# A minibinder against a Eubacteriales Toll/interleukin-1 receptor domain-containing protein

Target sequence: MSRGINIAENYRYRSLNYSNNSKPVVFLSHKSEDKEYVEELGNYLRNAGIDIYLDKNDPVLQRADREGDAQKVTECIEEGILRSDYILCIVSQKTVSSWWVPFEIGYGKKSEKPIASVIKNDITKVPDYLKIEDVILSIEDMNNYIKEITRKHNMVLFESTSTVPQNSGEFITKASYNNKLAKYLRVR

Starting binder: SFDDFLRSSNASTLKYQREIAEIFLANTRRELAAAPPSEGRRRRALESYIRRLEAMIEYIRRLEAAQ

The two are predicted to dock like this:
Amino acid sequence: MSRGINIAENYRYRSLNYSNNSKPVVFLSHKSEDKEYVEELGNYLRNAGIDIYLDKNDPVLQRADREGDAQKVTECIEEGILRSDYILCIVSQKTVSSWWVPFEIGYGKKSEKPIASVIKNDITKVPDYLKIEDVILSIEDMNNYIKEITRKHNMVLFESTSTVPQNSGEFITKASYNNKLAKYLRVR
Amino acid sequence: SFDDFLRSSNASTLKYQREIAEIFLANTRRELAAAPPSEGRRRRALESYIRRLEAMIEYIRRLEAAQ
Repeated sequence: MSRGINIAENYRYRSLNYSNNSKPVVFLSHKSEDKEYVEELGNYLRNAGIDIYLDKNDPVLQRADREGDAQKVTECIEEGILRSDYILCIVSQKTVSSWWVPFEIGYGKKSEKPIASVIKNDITKVPDYLKIEDVILSIEDMNNYIKEITRKHNMVLFESTSTVPQNSGEFITKASYNNKLAKYLRVR
Repeated sequence: SFDDFLRSSNASTLKYQREIAEIFLANTRRELAAAPPSEGRRRRALESYIRRLEAMIEYIRRLEAAQ
């Protein structure tokens, strides 16, 4: 199993060459988070063989938003969610939602996509609208989330006690203070 | 909150937000019209999203009128 990709950066070109890819896709919904945290979380998922869509990395969406092109913004959000199997909301002290996150959650729910929220370690109170969804409070919870996804998609997944090599495609790291996510999430 | 964001927004931002909501609404209405009656759970989810979008659009229009 190869490392996951960020389809937000490349899926516009690949829609002309669509293939029946069996890899699960996780839509990462966020606003103006620490770039380092969002990148590390995306890499963690991709190292497990999971594709991601990070709306901040979609250059078509970002240009459309700068230009105020409501039609194109809507098209990009819809397409990103429709190509995704799961929605993961990133929640931190800096912001709990963007102006378009309610549209993304609503569209995901009506499209029957599983929704979960990952809570950064700087949050003391989870927003009420997220309490009825699956909540990921720790690296241990994140590993369980990934294990369930890989199980449902018949993927092989190994749990390493050490740092996973860059560009790995079948690995998560044990929930410990050595885990790369320990800077941002509770261990357990 | 999203409500707080909308209340602090200027008229051009409110118009932009409403335009996006209206496009989602039109697309969702089209999807509902095409959904077969046998998919009752999906149809109810579409109807729920439509009502949320209609309420959001109405709220944004009230904010626009207060500008």

All structures and outcomes described here were computed, and none has been confirmed by experiment.

## The contacts around target K110

The first trial was L46I, in binder helix 3, where the leucine lay against the target's K110. The sequence containing it was predicted to bind about as tightly as the starting design, which remained the running best. The isoleucine only grazed K110, suggesting that close packing here contributed little.

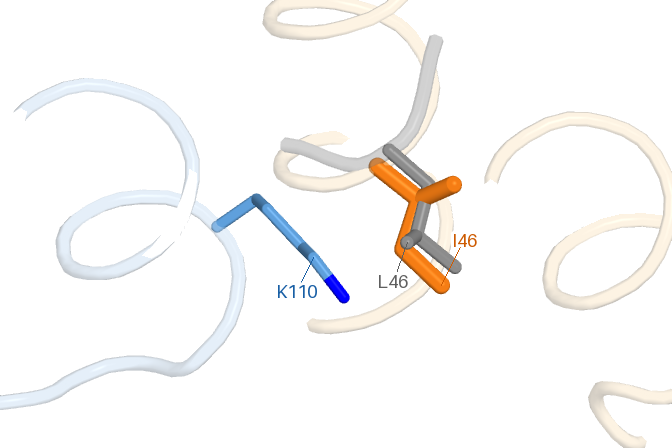
L46I beside target K110, with the old side chain in gray, the new one in orange and the target in blue. These views use one predicted model apiece and draw its polar contacts as dashes; a bond that most other predictions lack is treated as absent in the text.

Trial 2 combined F5V + F24Y + E31N. F5, in helix 1, rested on target W99. In helix 2, F24 sat among the target's T74, I77, E78, F103 and Y107, and E31 formed a salt bridge with K110. Carrying these replacements, the binder was predicted to be far weaker than the running best, and it could not be placed reliably on the target. A lost ring, a hydroxyl in a largely nonpolar site and a lost charge were all plausible causes.

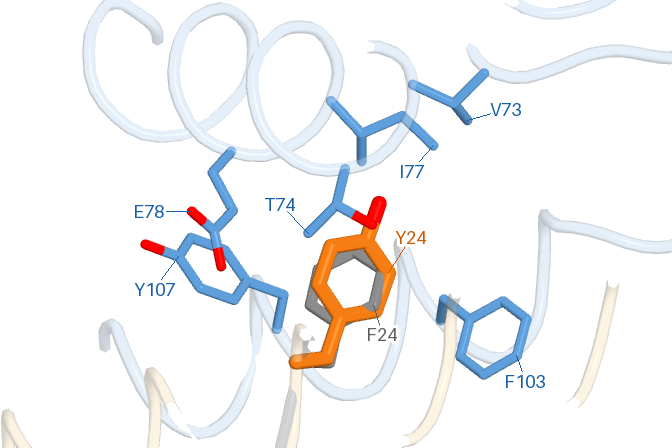
F24Y laid onto the earlier pose, among target V73, T74, I77, E78, F103 and Y107.

Trial 3 made the single replacement Y49S in helix 3. The tyrosine lay across target G106, Y107 and K110 and hydrogen-bonded to the backbone of F103. The prediction marked this as a much worse binder, with no dependable pose. Serine kept a hydroxyl, but was presumably too short to reach that backbone or cover the surface.

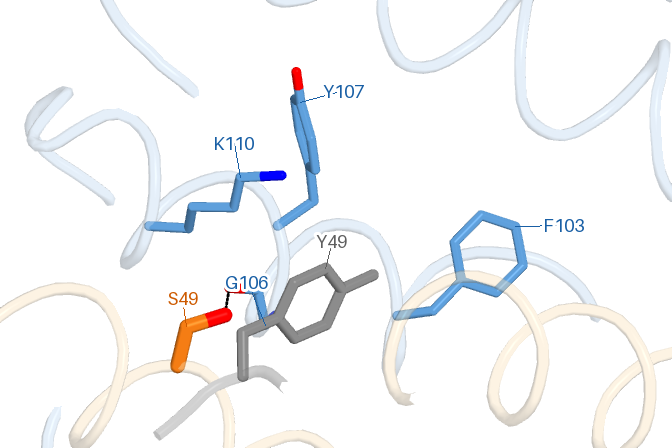
Y49S with target F103, G106, Y107 and K110.

Trial 4 put Y49L at the same site over target G106. Versus the running best, this variant was predicted to be much the weaker binder, and its placement was uncertain. Hydrophobicity alone was evidently insufficient. A glycine leaves a helix surface exposed, and a flat ring probably covered it better than a branched side chain could.

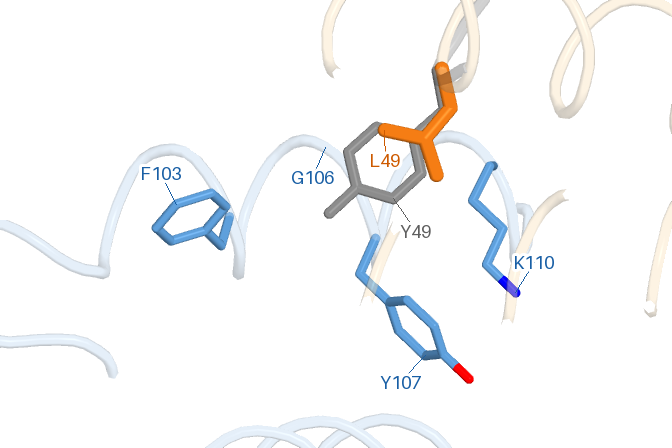
Y49L laid onto the earlier pose, beside target F103, G106, Y107 and K110.

In trial 5, E31A removed the carboxylate that paired with target K110. The computed verdict was a severely impaired binder without a credible docked structure. Since alanine is well suited to a helix, the missing salt bridge was a likelier cause than damage to the fold. The same loss could have been enough to explain trial 2.

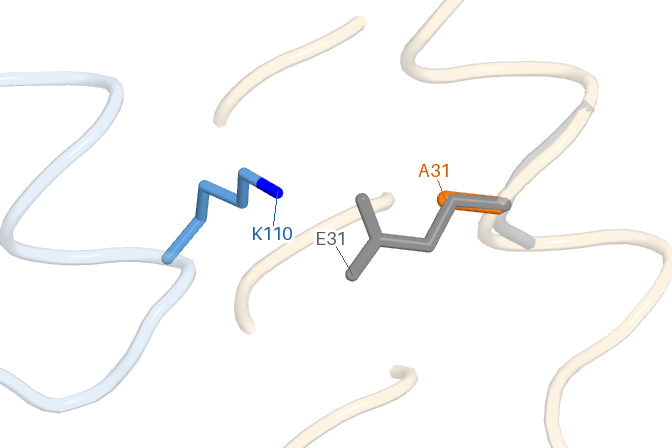
E31A laid onto the earlier pose, opposite target K110.

Trial 6 brought together A21I + F24I + R41Y. A21 touched target F103, F24 filled the site between T74, I77, E78, F103 and Y107, and R41, in helix 3, only brushed E112. This sequence was predicted to bind far more loosely, and no trustworthy pose emerged. Crowding at position 21 or loss of the ring at 24 might have been responsible, but neither was tested alone.

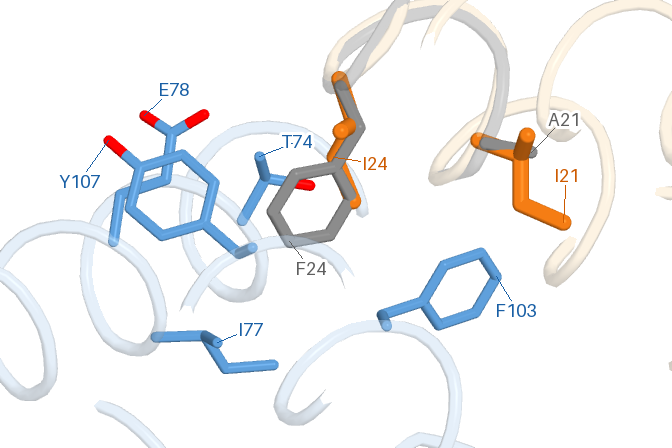
F24I and A21I laid onto the earlier pose, with target T74, I77, E78, F103 and Y107.

Trial 7, E31D, shortened the binder's acidic partner for target K110 by one methylene. With it, the binder was predicted to be weaker than the running best. The salt bridge survived, but the pose shifted: binder F2 lost target P102, and F5 and Y16 both came away from W99. The shorter side chain may have kept hold of the lysine only by drawing the binder out of position. Taken with E31A, this suggested that both charge and reach mattered.

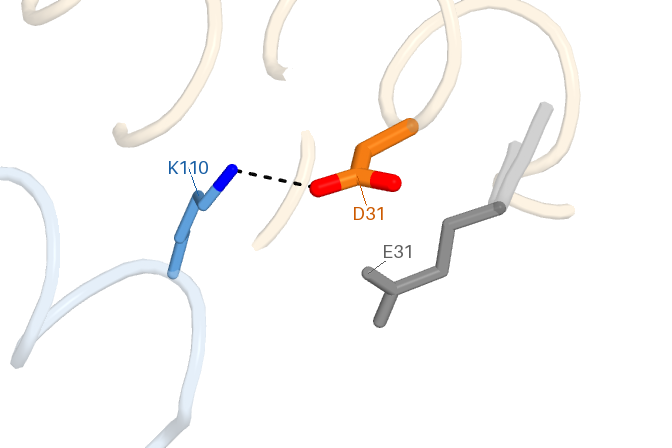
E31D and target K110.

Trial 8 returned to the tyrosine lying over target G106, Y107 and K110, this time with Y49R. It was judged in the prediction to be a far worse binder, with no settled position on the target. Arginine would have brought positive charge close to target K109 and K110. Like serine and leucine, it also lacked an aromatic ring, the simplest explanation for all three results.

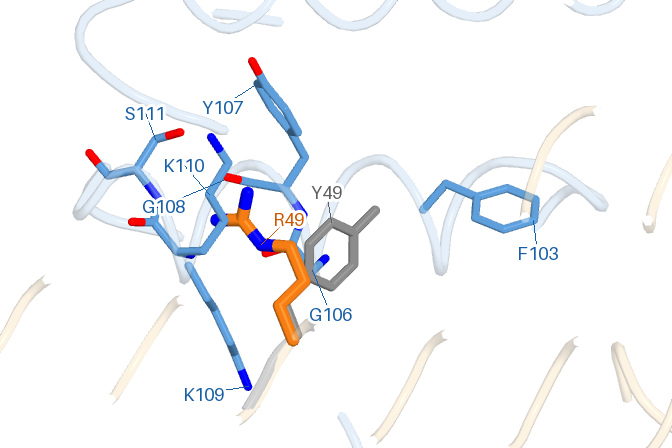
Y49R laid onto the earlier pose, with target F103 and the stretch from G106 to S111.

## Helix 2 along target A70, W99 and F103

Trial 9 was I20L + R41M + Y49D. I20 nestled among target A70, V73, W99 and F103, R41 skimmed E112, and Y49 covered the surface around G106. Against the running best, still the starting design, the variant was expected to bind much more weakly, and its pose was unresolved. Losing the Y49 ring could have accounted for this, so little was learned about the other two replacements.

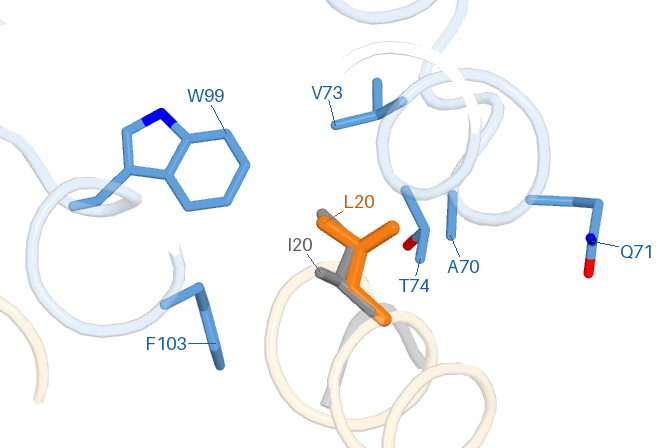
I20L laid onto the earlier pose, among target A70, Q71, V73, T74, W99 and F103.

Trial 10 combined Q17I + I20V + R41Y. Q17, in helix 2, leaned on target W99, I20 met A70, V73, W99 and F103, and R41 lay at the fringe near E112. The predicted verdict was an improved binder, and all three replacements were carried forward in the new running best. I17 reached F103 as well as W99, V20 gave up V73 but kept its other neighbors, and Y41 remained marginal. Better nonpolar cover of the two target rings was a reasonable explanation, although no single replacement could be credited. Binder Y49 also lost its hydrogen bond to the F103 backbone, implying that this bond was dispensable.

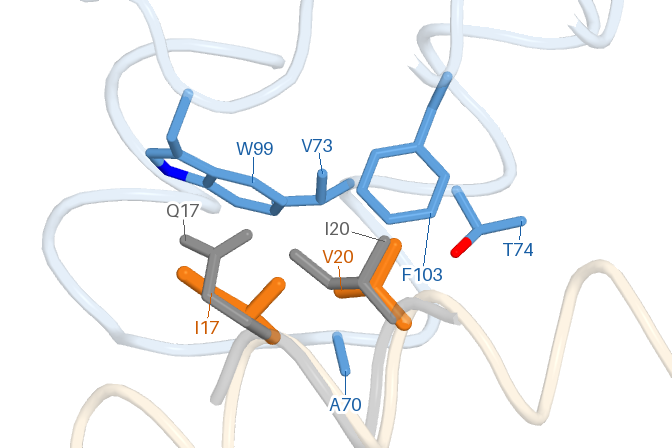
I20V and Q17I with target A70, V73, T74, W99 and F103.

Trial 11 applied F5Q + V20I + F24L to that design. F5 lay on target W99, V20 touched A70, W99 and F103, and F24 occupied its site beside I77. The resulting sequence was predicted to bind more loosely. Q5 contacted target S97, S98 and W99, hydrogen-bonding to the backbones of S97 and W99, and Y49 regained its bond to F103. I20 had the same neighbors as the valine, while L24 no longer reached I77. The added hydrogen bonds apparently did not make up for what was lost, perhaps the packing of one or both phenylalanines.

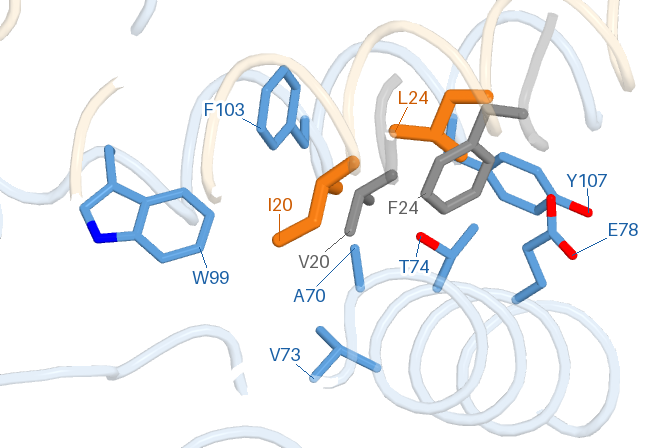
F24L and V20I with target A70, V73, T74, E78, W99, F103 and Y107.

Trial 12 tested E19D, at a helix 2 position that made only glancing contact with target A70. Carrying it, the binder was predicted to be essentially no different from the running best, and E19 was retained. The aspartate was just as peripheral. Unlike at position 31, there was no salt bridge to the target to maintain, which probably explained why shortening was tolerated.

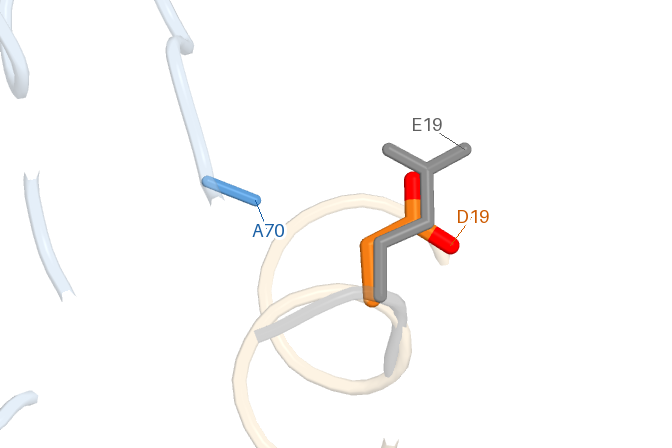
E19D near target A70.

In trial 13, I17E placed an acid where the isoleucine had covered target W99 and F103. The prediction flagged a worse binder. It adopted a different pose, with E17 lying against target S15 and hydrogen-bonding to that residue and to the backbone of target L16. Burying a carboxylate against two aromatic rings would have been costly, which may be why the binder settled elsewhere.

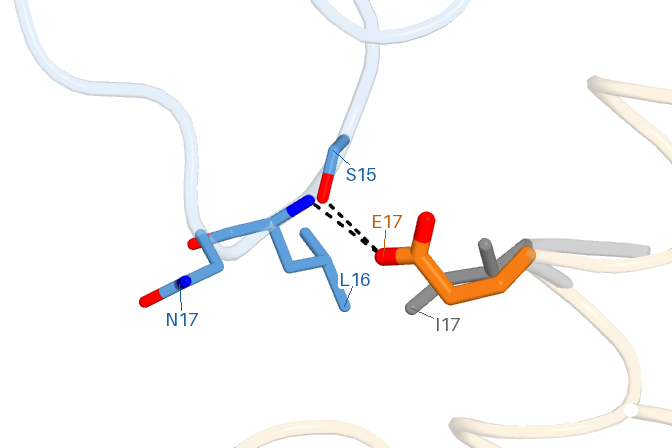
I17E with target S15, L16 and N17, the old binder laid onto the new pose.

## The rim and center of the aromatic patch

Trial 14 reversed a charge in helix 3 with R52E. The arginine had sat close to the target's similarly charged K109. Versus the running best, the variant was predicted to be the stronger binder, and it took over as the running best. E52 made no persistent contact with the target, so the gain probably came from relieved repulsion and a more favorable local charge rather than from a new salt bridge.

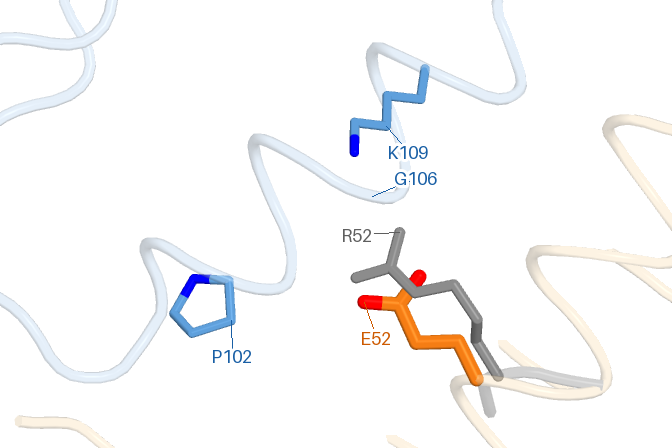
R52E near target P102, G106 and K109.

Trial 15 was Y16L, in helix 2. The tyrosine hydrogen-bonded to target D65 and lay against G68, A70 and W99. The modelled verdict was an impaired binder. The pose changed, leaving L16 against target A70 and T74. Leucine offered neither the hydroxyl nor the ring, and either could have helped hold this end of the helix in register.

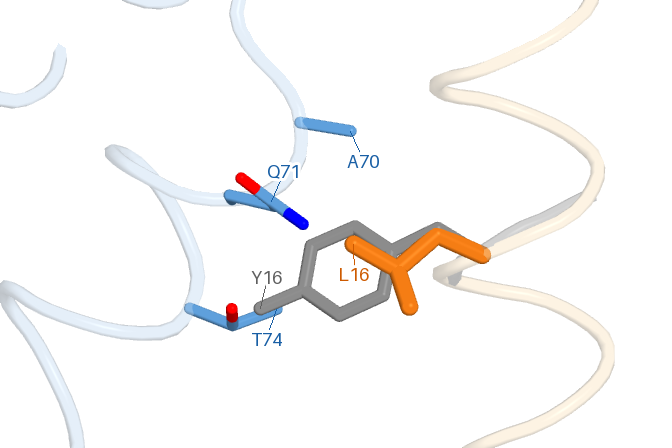
Y16L with target A70, Q71 and T74, the old binder laid onto the new pose.

Trial 16 made the replacements F24A + Y49F + L53A. F24 and L53, the latter in helix 3, both pressed on target F103, with F24 also meeting T74, I77, E78 and Y107. Y49 covered G106, Y107 and K110. This sequence was predicted to bind far more loosely, and could not be docked with any certainty. The two alanines probably left much of F103 uncovered. Whether phenylalanine alone would have served at position 49 remained open.

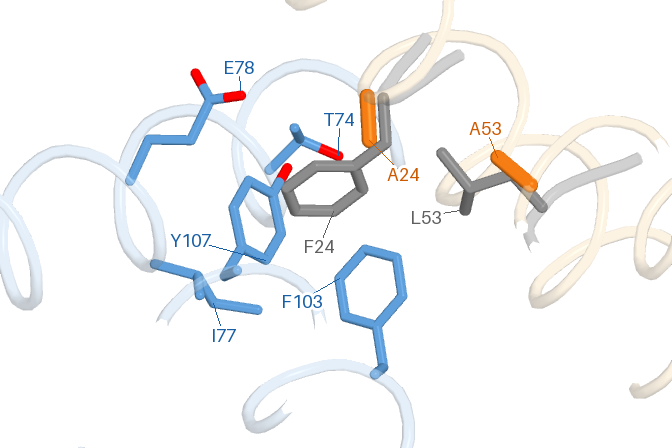
F24A and L53A with target T74, I77, E78, F103 and Y107.

Trial 17 combined V20I + N27H + L53Y. V20 contacted target A70, W99 and F103, N27 in helix 2 hydrogen-bonded to E78, and L53 rested on F103. With these replacements the binder was expected to be far weaker than the running best, and no reliable pose was found. Isoleucine at 20 had been accommodated in earlier designs, so disruption of the E78 bond or crowding by the tyrosine seemed more likely, though the trial did not separate them.

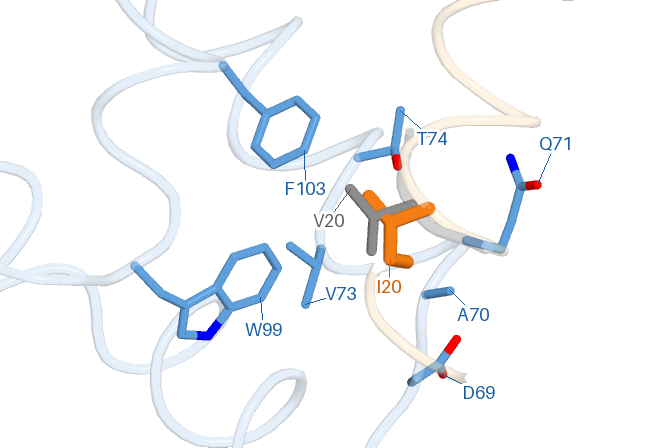
V20I laid onto the earlier pose, among target D69, A70, Q71, V73, T74, W99 and F103.

## The overall best design

The best design came from trial 14 and carried Q17I + I20V + R41Y + R52E. Its interface was modelled with confidence, and it was predicted to bind far better than the starting design.

Final binder: SFDDFLRSSNASTLKYIREVAEIFLANTRRELAAAPPSEGYRRRALESYIRELEAMIEYIRRLEAAQ

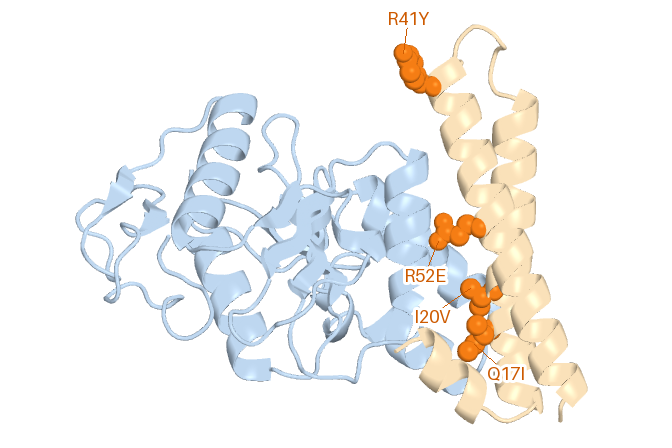
The final complex, with the target in pale blue, the binder in pale orange and the side chains that differ from the start as orange spheres.

## What the target wants from a binder

The predictions favored close nonpolar cover of target W99 and F103. In the best design this came from binder F2 and F5 in helix 1, I17, V20, A21 and F24 in helix 2, and L53 and M56 in helix 3, with I23 extending the contact to target A70, Q71 and T74. They favored tyrosine at 49, probably for its ring over G106, and tyrosine at 16, reaching D65. Phenylalanine was the safest choice at 24, although it was only ever replaced alongside other residues.

Around this patch, the predictions favored a full-length glutamate at 31 to pair with target K110, and glutamate over arginine at 52, near K109. N27 supplied a hydrogen bond to E78, but its worth was not tested separately. Positions 19 and 46 tolerated conservative replacements.

The changes to avoid, as computed, were a nonaromatic side chain at 49, leucine at 16, an acid at 17, and a shortened or missing carboxylate at 31. New hydrogen bonds did not in themselves mark a better design, since they also appeared in variants predicted to bind more weakly.